A few strands and their neighboring loops make up the surface that this minibinder covers on its target, a PKD domain-containing protein. Phenylalanines and prolines offer nonpolar patches there, interspersed with charged side chains and backbone groups available for hydrogen bonds. Structures and outcomes alike are computed rather than measured, with each mutation's effect inferred from a model's assessment of the interface.

The target sequence: MIGASKTQSVNSGLVTPIYTVSISPGFIEVFSDNGSSTSPFANSSVNNGVGPYEYLWTITGSDISIVTSTDSRTRFSASGFNSIYSEVATLTVTDKGNGDAQTSKNITVSFDFESGA

The 71-residue starting binder: MSKKEKKREIKKQIYREIREIAQKFNDEMYEIKEENPDDPEFQKFVEELIEYFQENVFDPLEEVKEELKKQ

Backbone model:
């Protein structure tokens, strides 16, 4: 079972439940002094799914790390010196109770070590 | 610094402070939810508050951020 965006519906399977994934907050910004910092949580919610779920967070760059990449919520971490990092994190949720249907959602994560507190 | 530049810097600082408070509060709402896993009515209540907070705090904050970029 394939979620909404995977193959652009060319070879879509049979009807799947339309479940949605949201991430809160929709954008994470960290303002920090130089050094190491850890973000607030990115928290996921699943609506109209069956469950149980599996989670996987990935991120586009190499400057920001994912702290708990297989949890429904994760913090991010980075180290910086007078620099700003901005990367896109993607959560992929697999609905194990619905034929392993997958849905993905993105957020931007930013660490600003130039504006510090 | 010009008067216009000073106002812009003040707006940016206010945005940062509000954003940090909002993100911390969001963490606390989710922590409260996670501390009460066996109460589905409470879970729903907190989820509704979280959605309200997204629509009325984080979404407007994104608009403020975009306006600050244009100045």
């Amino acid at each position: 079972m394939i979620g909404a965006s995977k193959t652009q519906s060319v070879n879509s399977g049979l009807v799947t439940p339309i479940y949605t994934v949201s991430i809160s907050p929709g954008f994470i910004e960290v303002f920090s002094d130089n050094g190491s910092s850890t973000s607030p949580f990115a928290n996921s919610s699943v609506n109209n799914g069956v469950g149980p779920y599996e989670y996987l967070w990935t991120i586009t760059g190499s400057d920001i790390s994912i702290v708990t990449s297989t949890d429904s919520r994760t913090r991010f971490s980075a180290s910086g010196f007078n620099s700003i990092y901005s990367e896109v994190a993607t959560l992929t949720v697999t609905d194990k109770g619905n034929g392993d249907a997958q849905t993905s959602k993105n957020i931007t994560v930013s660490f600003d070590f130039e504006s510090g507190a | 610094m010009s008067k216009k530049e000073k106002k812009r810097e003040i707006k940016k600082q206010i945005y940062r402070e509000i954003r940090e408070i909002a993100q911390k509060f969001n963490d606390e709402m989710y922590e409260i939810k996670e501390e009460n896993p066996d109460d589905p009515e409470f879970q729903k209540f907190v989820e509704e508050l979280i959605e309200y907070f997204q629509e009325n705090v984080f979404d407007p904050l994104e608009e403020v951020k975009e306006e600050l970029k244009k100045q």

The binder lays two helices on this surface. The first runs from the target's E29 and F31 to its F41 and N43, while the second covers the target's P25, G26 and F27 loop. Each mutant is made from the best design so far, called the reference, and compared with it. The starting binder is the first reference.

R16F/Y30Q changes two positions on the first helix, and predicted affinity falls sharply. In the reference, R16 rests against the target's F31 and hydrogen bonds to its S115, while Y30 lies on the target's S24 and N43. The mutant cannot be placed reliably on the target, so there are no new contacts to read, and the pair alone cannot tell us which mutation matters.

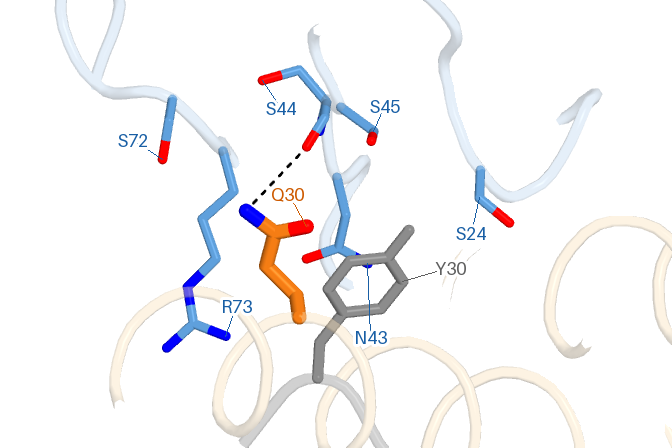
Y30Q near the target's S24 and N43, with the old side chain in gray, the new one in orange and target residues in blue. Dashes in these pictures mark polar contacts in a single prediction; the text follows the consensus of the predictions, so the two can differ.

With N26S, also on the first helix, predicted affinity falls. Serine keeps the hydrogen bond that asparagine makes to the target's S24, but the binder's Y30 loses its contact with that same residue. The shorter side chain may preserve its own bond at the expense of a neighbor's fit.

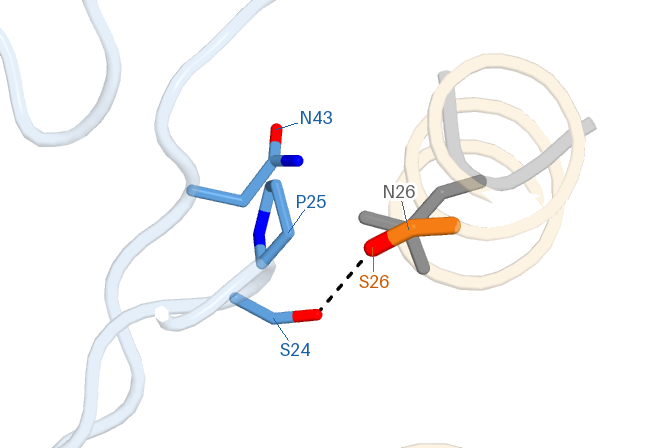
N26S beside the target's S24, P25 and N43.

E62W, on the second helix, leaves predicted affinity about where it was. Glutamate and tryptophan both lean on the target's F27, and the large ring finds no additional partner. The mutation is not kept.

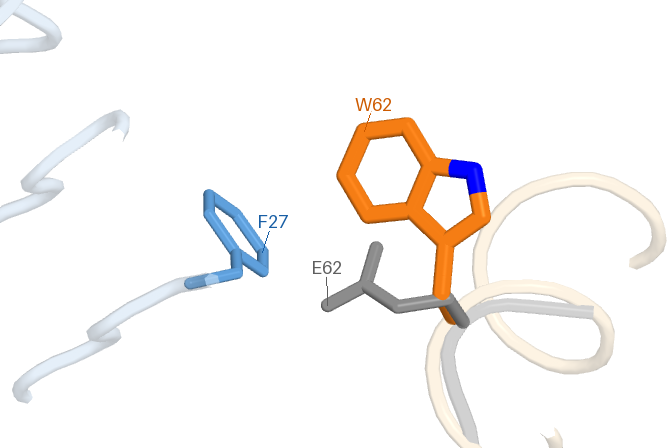
E62W next to the target's F27.

R16L brings a steep fall in predicted affinity. Arginine's contacts with the target's F31 and S115 give way to a complex with no dependable arrangement. Leucine might seem a natural partner for phenylalanine, but it lacks arginine's reach and polar tip. Losing these could also account for the result with R16F/Y30Q.

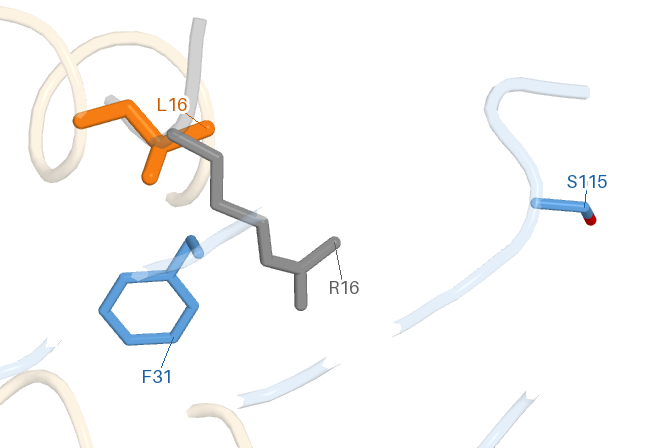
R16L with the target's F31 and S115.

Predicted affinity falls a long way with Q23H, in the middle of the first helix. Glutamine hydrogen bonds to the backbone of the target's E29 and touches its P40, whereas the mutant has no clear docking position. A backbone partner has little freedom to adjust, and a rigid histidine ring probably cannot meet it as the flexible amide does.

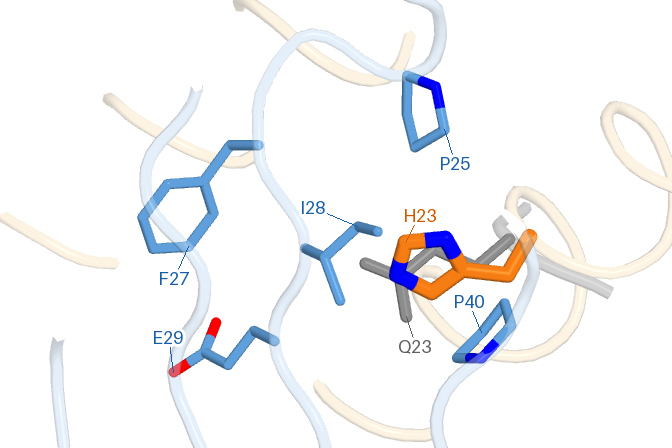
Q23H among the target's F27, I28, E29 and P40.

N26E/D27E lengthens two neighbors on the first helix, and predicted affinity falls heavily. N26 originally bonds to the target's S24. D27 sits against the target's P40 and F41, hydrogen bonds to the latter's backbone and forms a salt bridge with the target's R75. The mutant's placement is too uncertain to interpret, though extra length or the added negative charge could disturb this network.

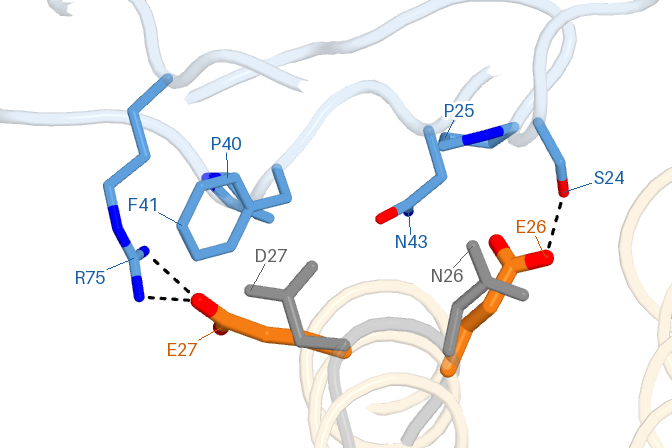
N26E/D27E near the target's S24, P40, F41 and R75.

F58Y adds just a hydroxyl on the second helix, and the fall in predicted affinity is large. Phenylalanine lies against the target's P25, a familiar pairing of aromatic ring and proline. With tyrosine, no trustworthy arrangement emerges, perhaps because the hydroxyl finds neither room nor a bonding partner.

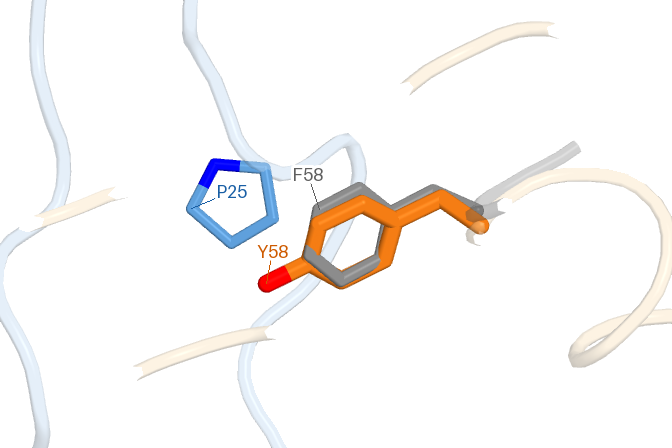
F58Y beside the target's P25.

For N26D/I50P, predicted affinity falls steeply. The mutations replace N26, which bonds to the target's S24, and I50, which only grazes it, and the mutant cannot be positioned with confidence. Proline likely disrupts the second helix, but its effect cannot be separated from that of the new charge at position 26.

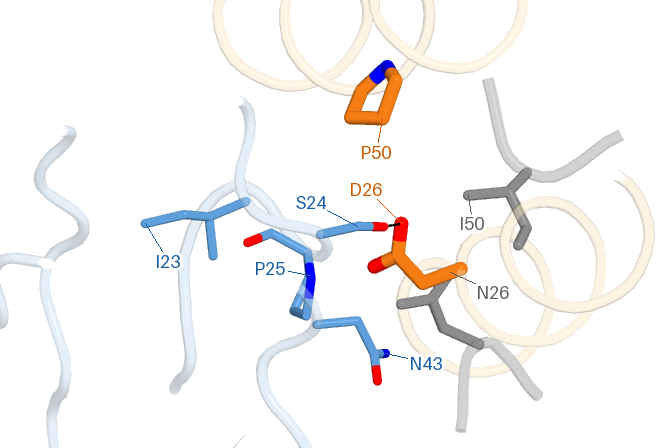
N26D/I50P with the target's I23, S24, P25 and N43.

Y30V puts a smaller side chain on the first helix, and predicted affinity rises. Where tyrosine touches the target's S24 and N43, valine touches its F41 and N43. The binder's neighboring residues gain too: E31 meets the target's F41 and forms a salt bridge with its R75, and K33 hydrogen bonds to the target's N43. Removing the bulky ring may let this stretch of helix settle closer. This mutant becomes the reference.

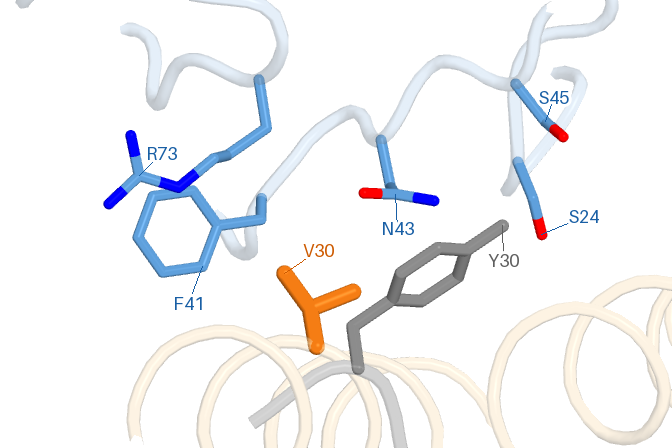
Y30V among the target's S24, F41 and N43.

V30Y/Q54E restores the tyrosine and adds a charge on the second helix, and predicted affinity falls. Y30 returns to the target's S24 and N43, and the contacts just gained by the binder's E31 and K33 disappear. E54 keeps glutamine's hydrogen bonds to the target's S24 and G26 backbone, and also touches its P25. That points toward tyrosine as the cause, although Q54E is not tested alone.

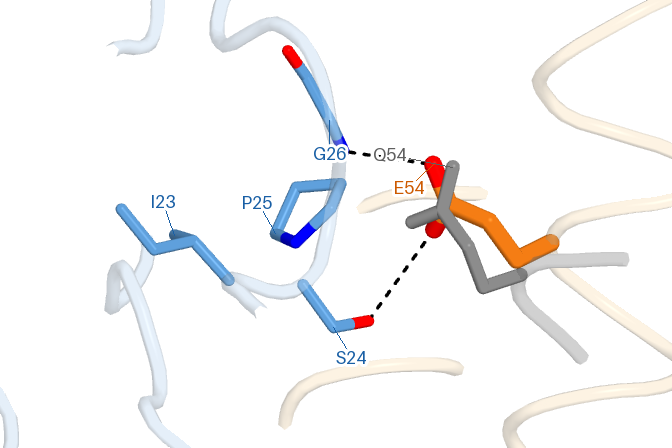
Q54E beside the target's S24, P25 and G26.

Predicted affinity rises with E20I/N26S, both on the first helix. Isoleucine takes over glutamate's contact with the target's F31, plausibly making a better nonpolar partner for the ring. Position 26 only brushes the target's S24 and P25 before and after, while the binder's Q54 gains packing against that serine. N26S was unfavorable earlier, but in a different background, so neither mutation can take sole credit. Both join Y30V in the reference.

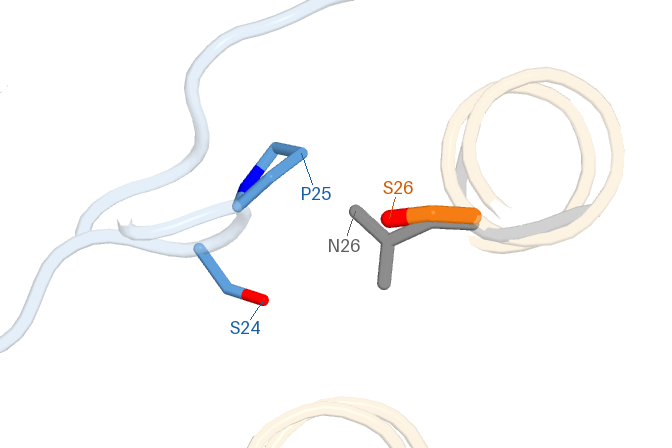
N26S near the target's S24 and P25.

Q54N shortens a second-helix side chain by one carbon, and predicted affinity falls sharply. Glutamine hydrogen bonds to the target's S24 and G26 backbone while nestling against its S24 and P25. The mutant has no well-defined placement, suggesting that the same amide on a shorter stem cannot span these partners.

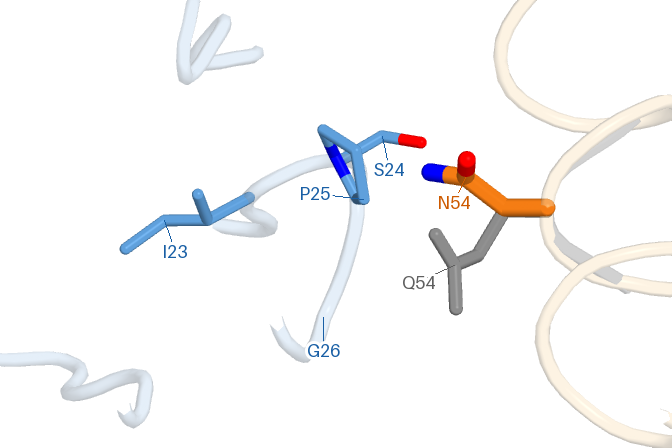
Q54N with the target's S24, P25 and G26, the mutant laid onto the reference's pose.

With D27Q/Q54N, predicted affinity falls. Q27 keeps the bond to the target's F41 backbone and adds one to its N43, but gives up aspartate's contacts with the target's P40 and R75. N54 bonds to the backbone of the target's I23 and G26, leaving its S24. The binder shifts, and its Y15 and R19 lose hydrogen bonds to the target's E29 and F27, respectively. The new bonds apparently do not repay these losses.

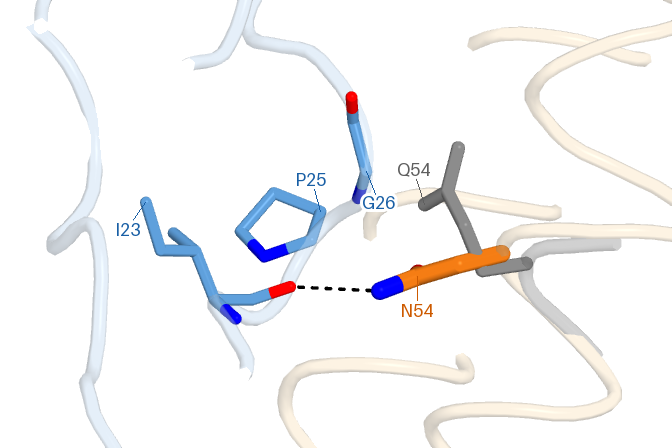
Q54N near the target's I23, P25 and G26, with the old binder laid onto the new pose.

E62W, made in the current reference, produces a large fall in predicted affinity. Glutamate touches only the target's F27, whereas tryptophan spreads over its P25, G26 and F27, and the binder docks differently. The contacts do not explain why the starting binder tolerated this mutation, but a neutral result clearly need not carry over to a new background.

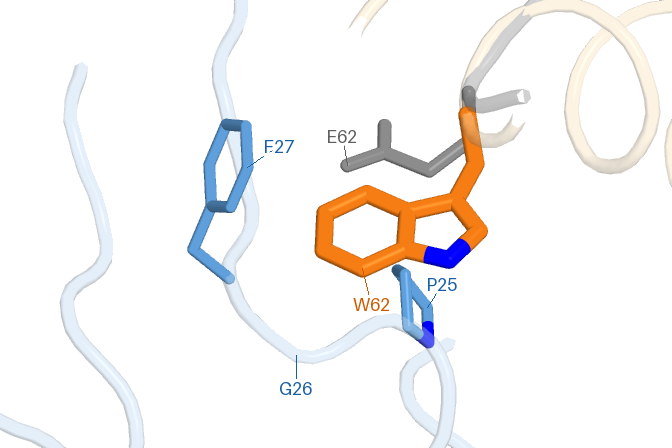
E62W with the target's P25, G26 and F27, the old binder overlaid on the new pose.

R16K/E51D preserves the charge at both positions, and predicted affinity falls. Lysine still rests on the target's F31, and D51 on the second helix forms a salt bridge with the target's R73, where glutamate had no consistent partner. Meanwhile, the binder's Q23 loses touch with the target's P40. That loss may outweigh the new bridge, though either mutation could be responsible.

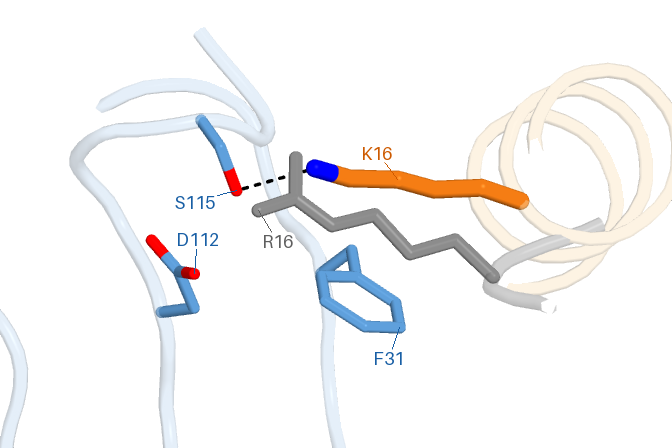
R16K beside the target's F31, D112 and S115.

Combining two second-helix mutations as Q54N/E62W makes predicted affinity fall steeply. N54 trades the target's S24 and P25 for its I23 backbone while holding on to its G26, and W62 reaches the target's T108 as well as its F27. The binder slides, gaining contacts through S26 and F58 but losing those of I20, Q23 and D27 with the target's F31, E29 and P40, respectively. Changes on one helix thus seem able to loosen the other.

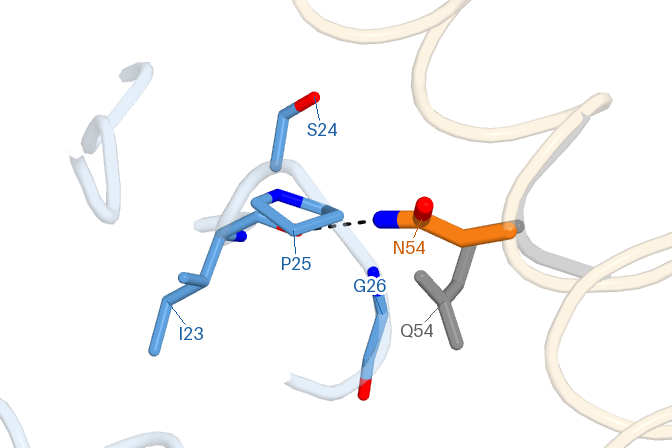
Q54N among the target's I23, S24, P25 and G26, with the old binder laid onto the new pose.

D27Q by itself gives a sharp fall in predicted affinity. The longer, neutral side chain merely skims the target's P25, P40 and F41, without aspartate's backbone bond or its salt bridge to the target's R75. The binder shifts, and its Y15 and R19 again lose hydrogen bonds. D27Q and Q54N each cost more alone than together, so their effects do not simply add.

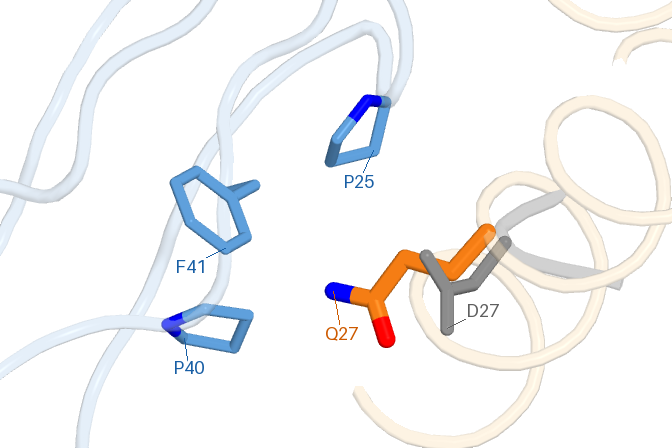
D27Q near the target's P25, P40 and F41, with the old binder overlaid on the new pose.

The best design overall carries E20I/N26S/Y30V. Its predicted affinity is far above that of the starting binder, and its interface is modelled with confidence.

Its sequence: MSKKEKKREIKKQIYREIRIIAQKFSDEMVEIKEENPDDPEFQKFVEELIEYFQENVFDPLEEVKEELKKQ

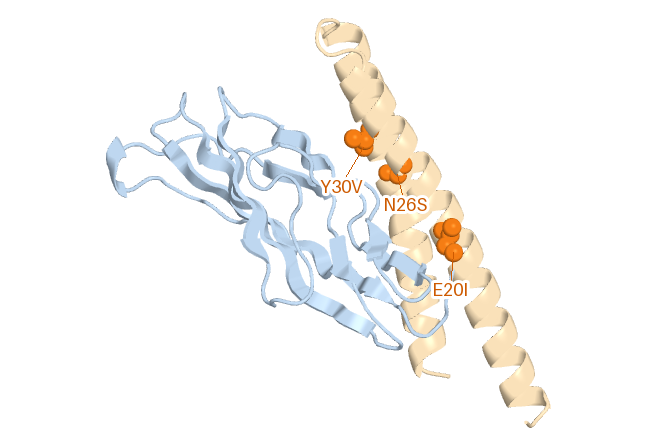
The whole final complex, with the target in pale blue, the binder in pale orange and the E20I/N26S/Y30V side chains as orange spheres.

Against this target, the predictions favor polar side chains of just the right reach at the center of the interface. The binder's Q23, D27 and Q54 bond to the target's backbone at E29, F41 and G26, respectively, and the aspartate also pairs with the target's R75. Around them, the predictions favor phenylalanine at binder position 58 against the target's P25, arginine at 16 against its F31, and a compact valine at 30 by its F41 and N43. Isoleucine at 20 and serine at 26 are supported as a pair.

Toward the edges of the modelled interface, the binder's Y15, R19 and K65 surround the target's E29, and its E31 and E34 pair with the target's R75 and R73, though none of these positions is tested by mutation. The predictions argue against resizing the backbone-binding side chains, replacing R16, adding a hydroxyl at 58, or placing a bulky ring at 30 or, in the improved binder, at 62. A new contact is seldom favored here when it comes with the loss of those that hold the helices in place.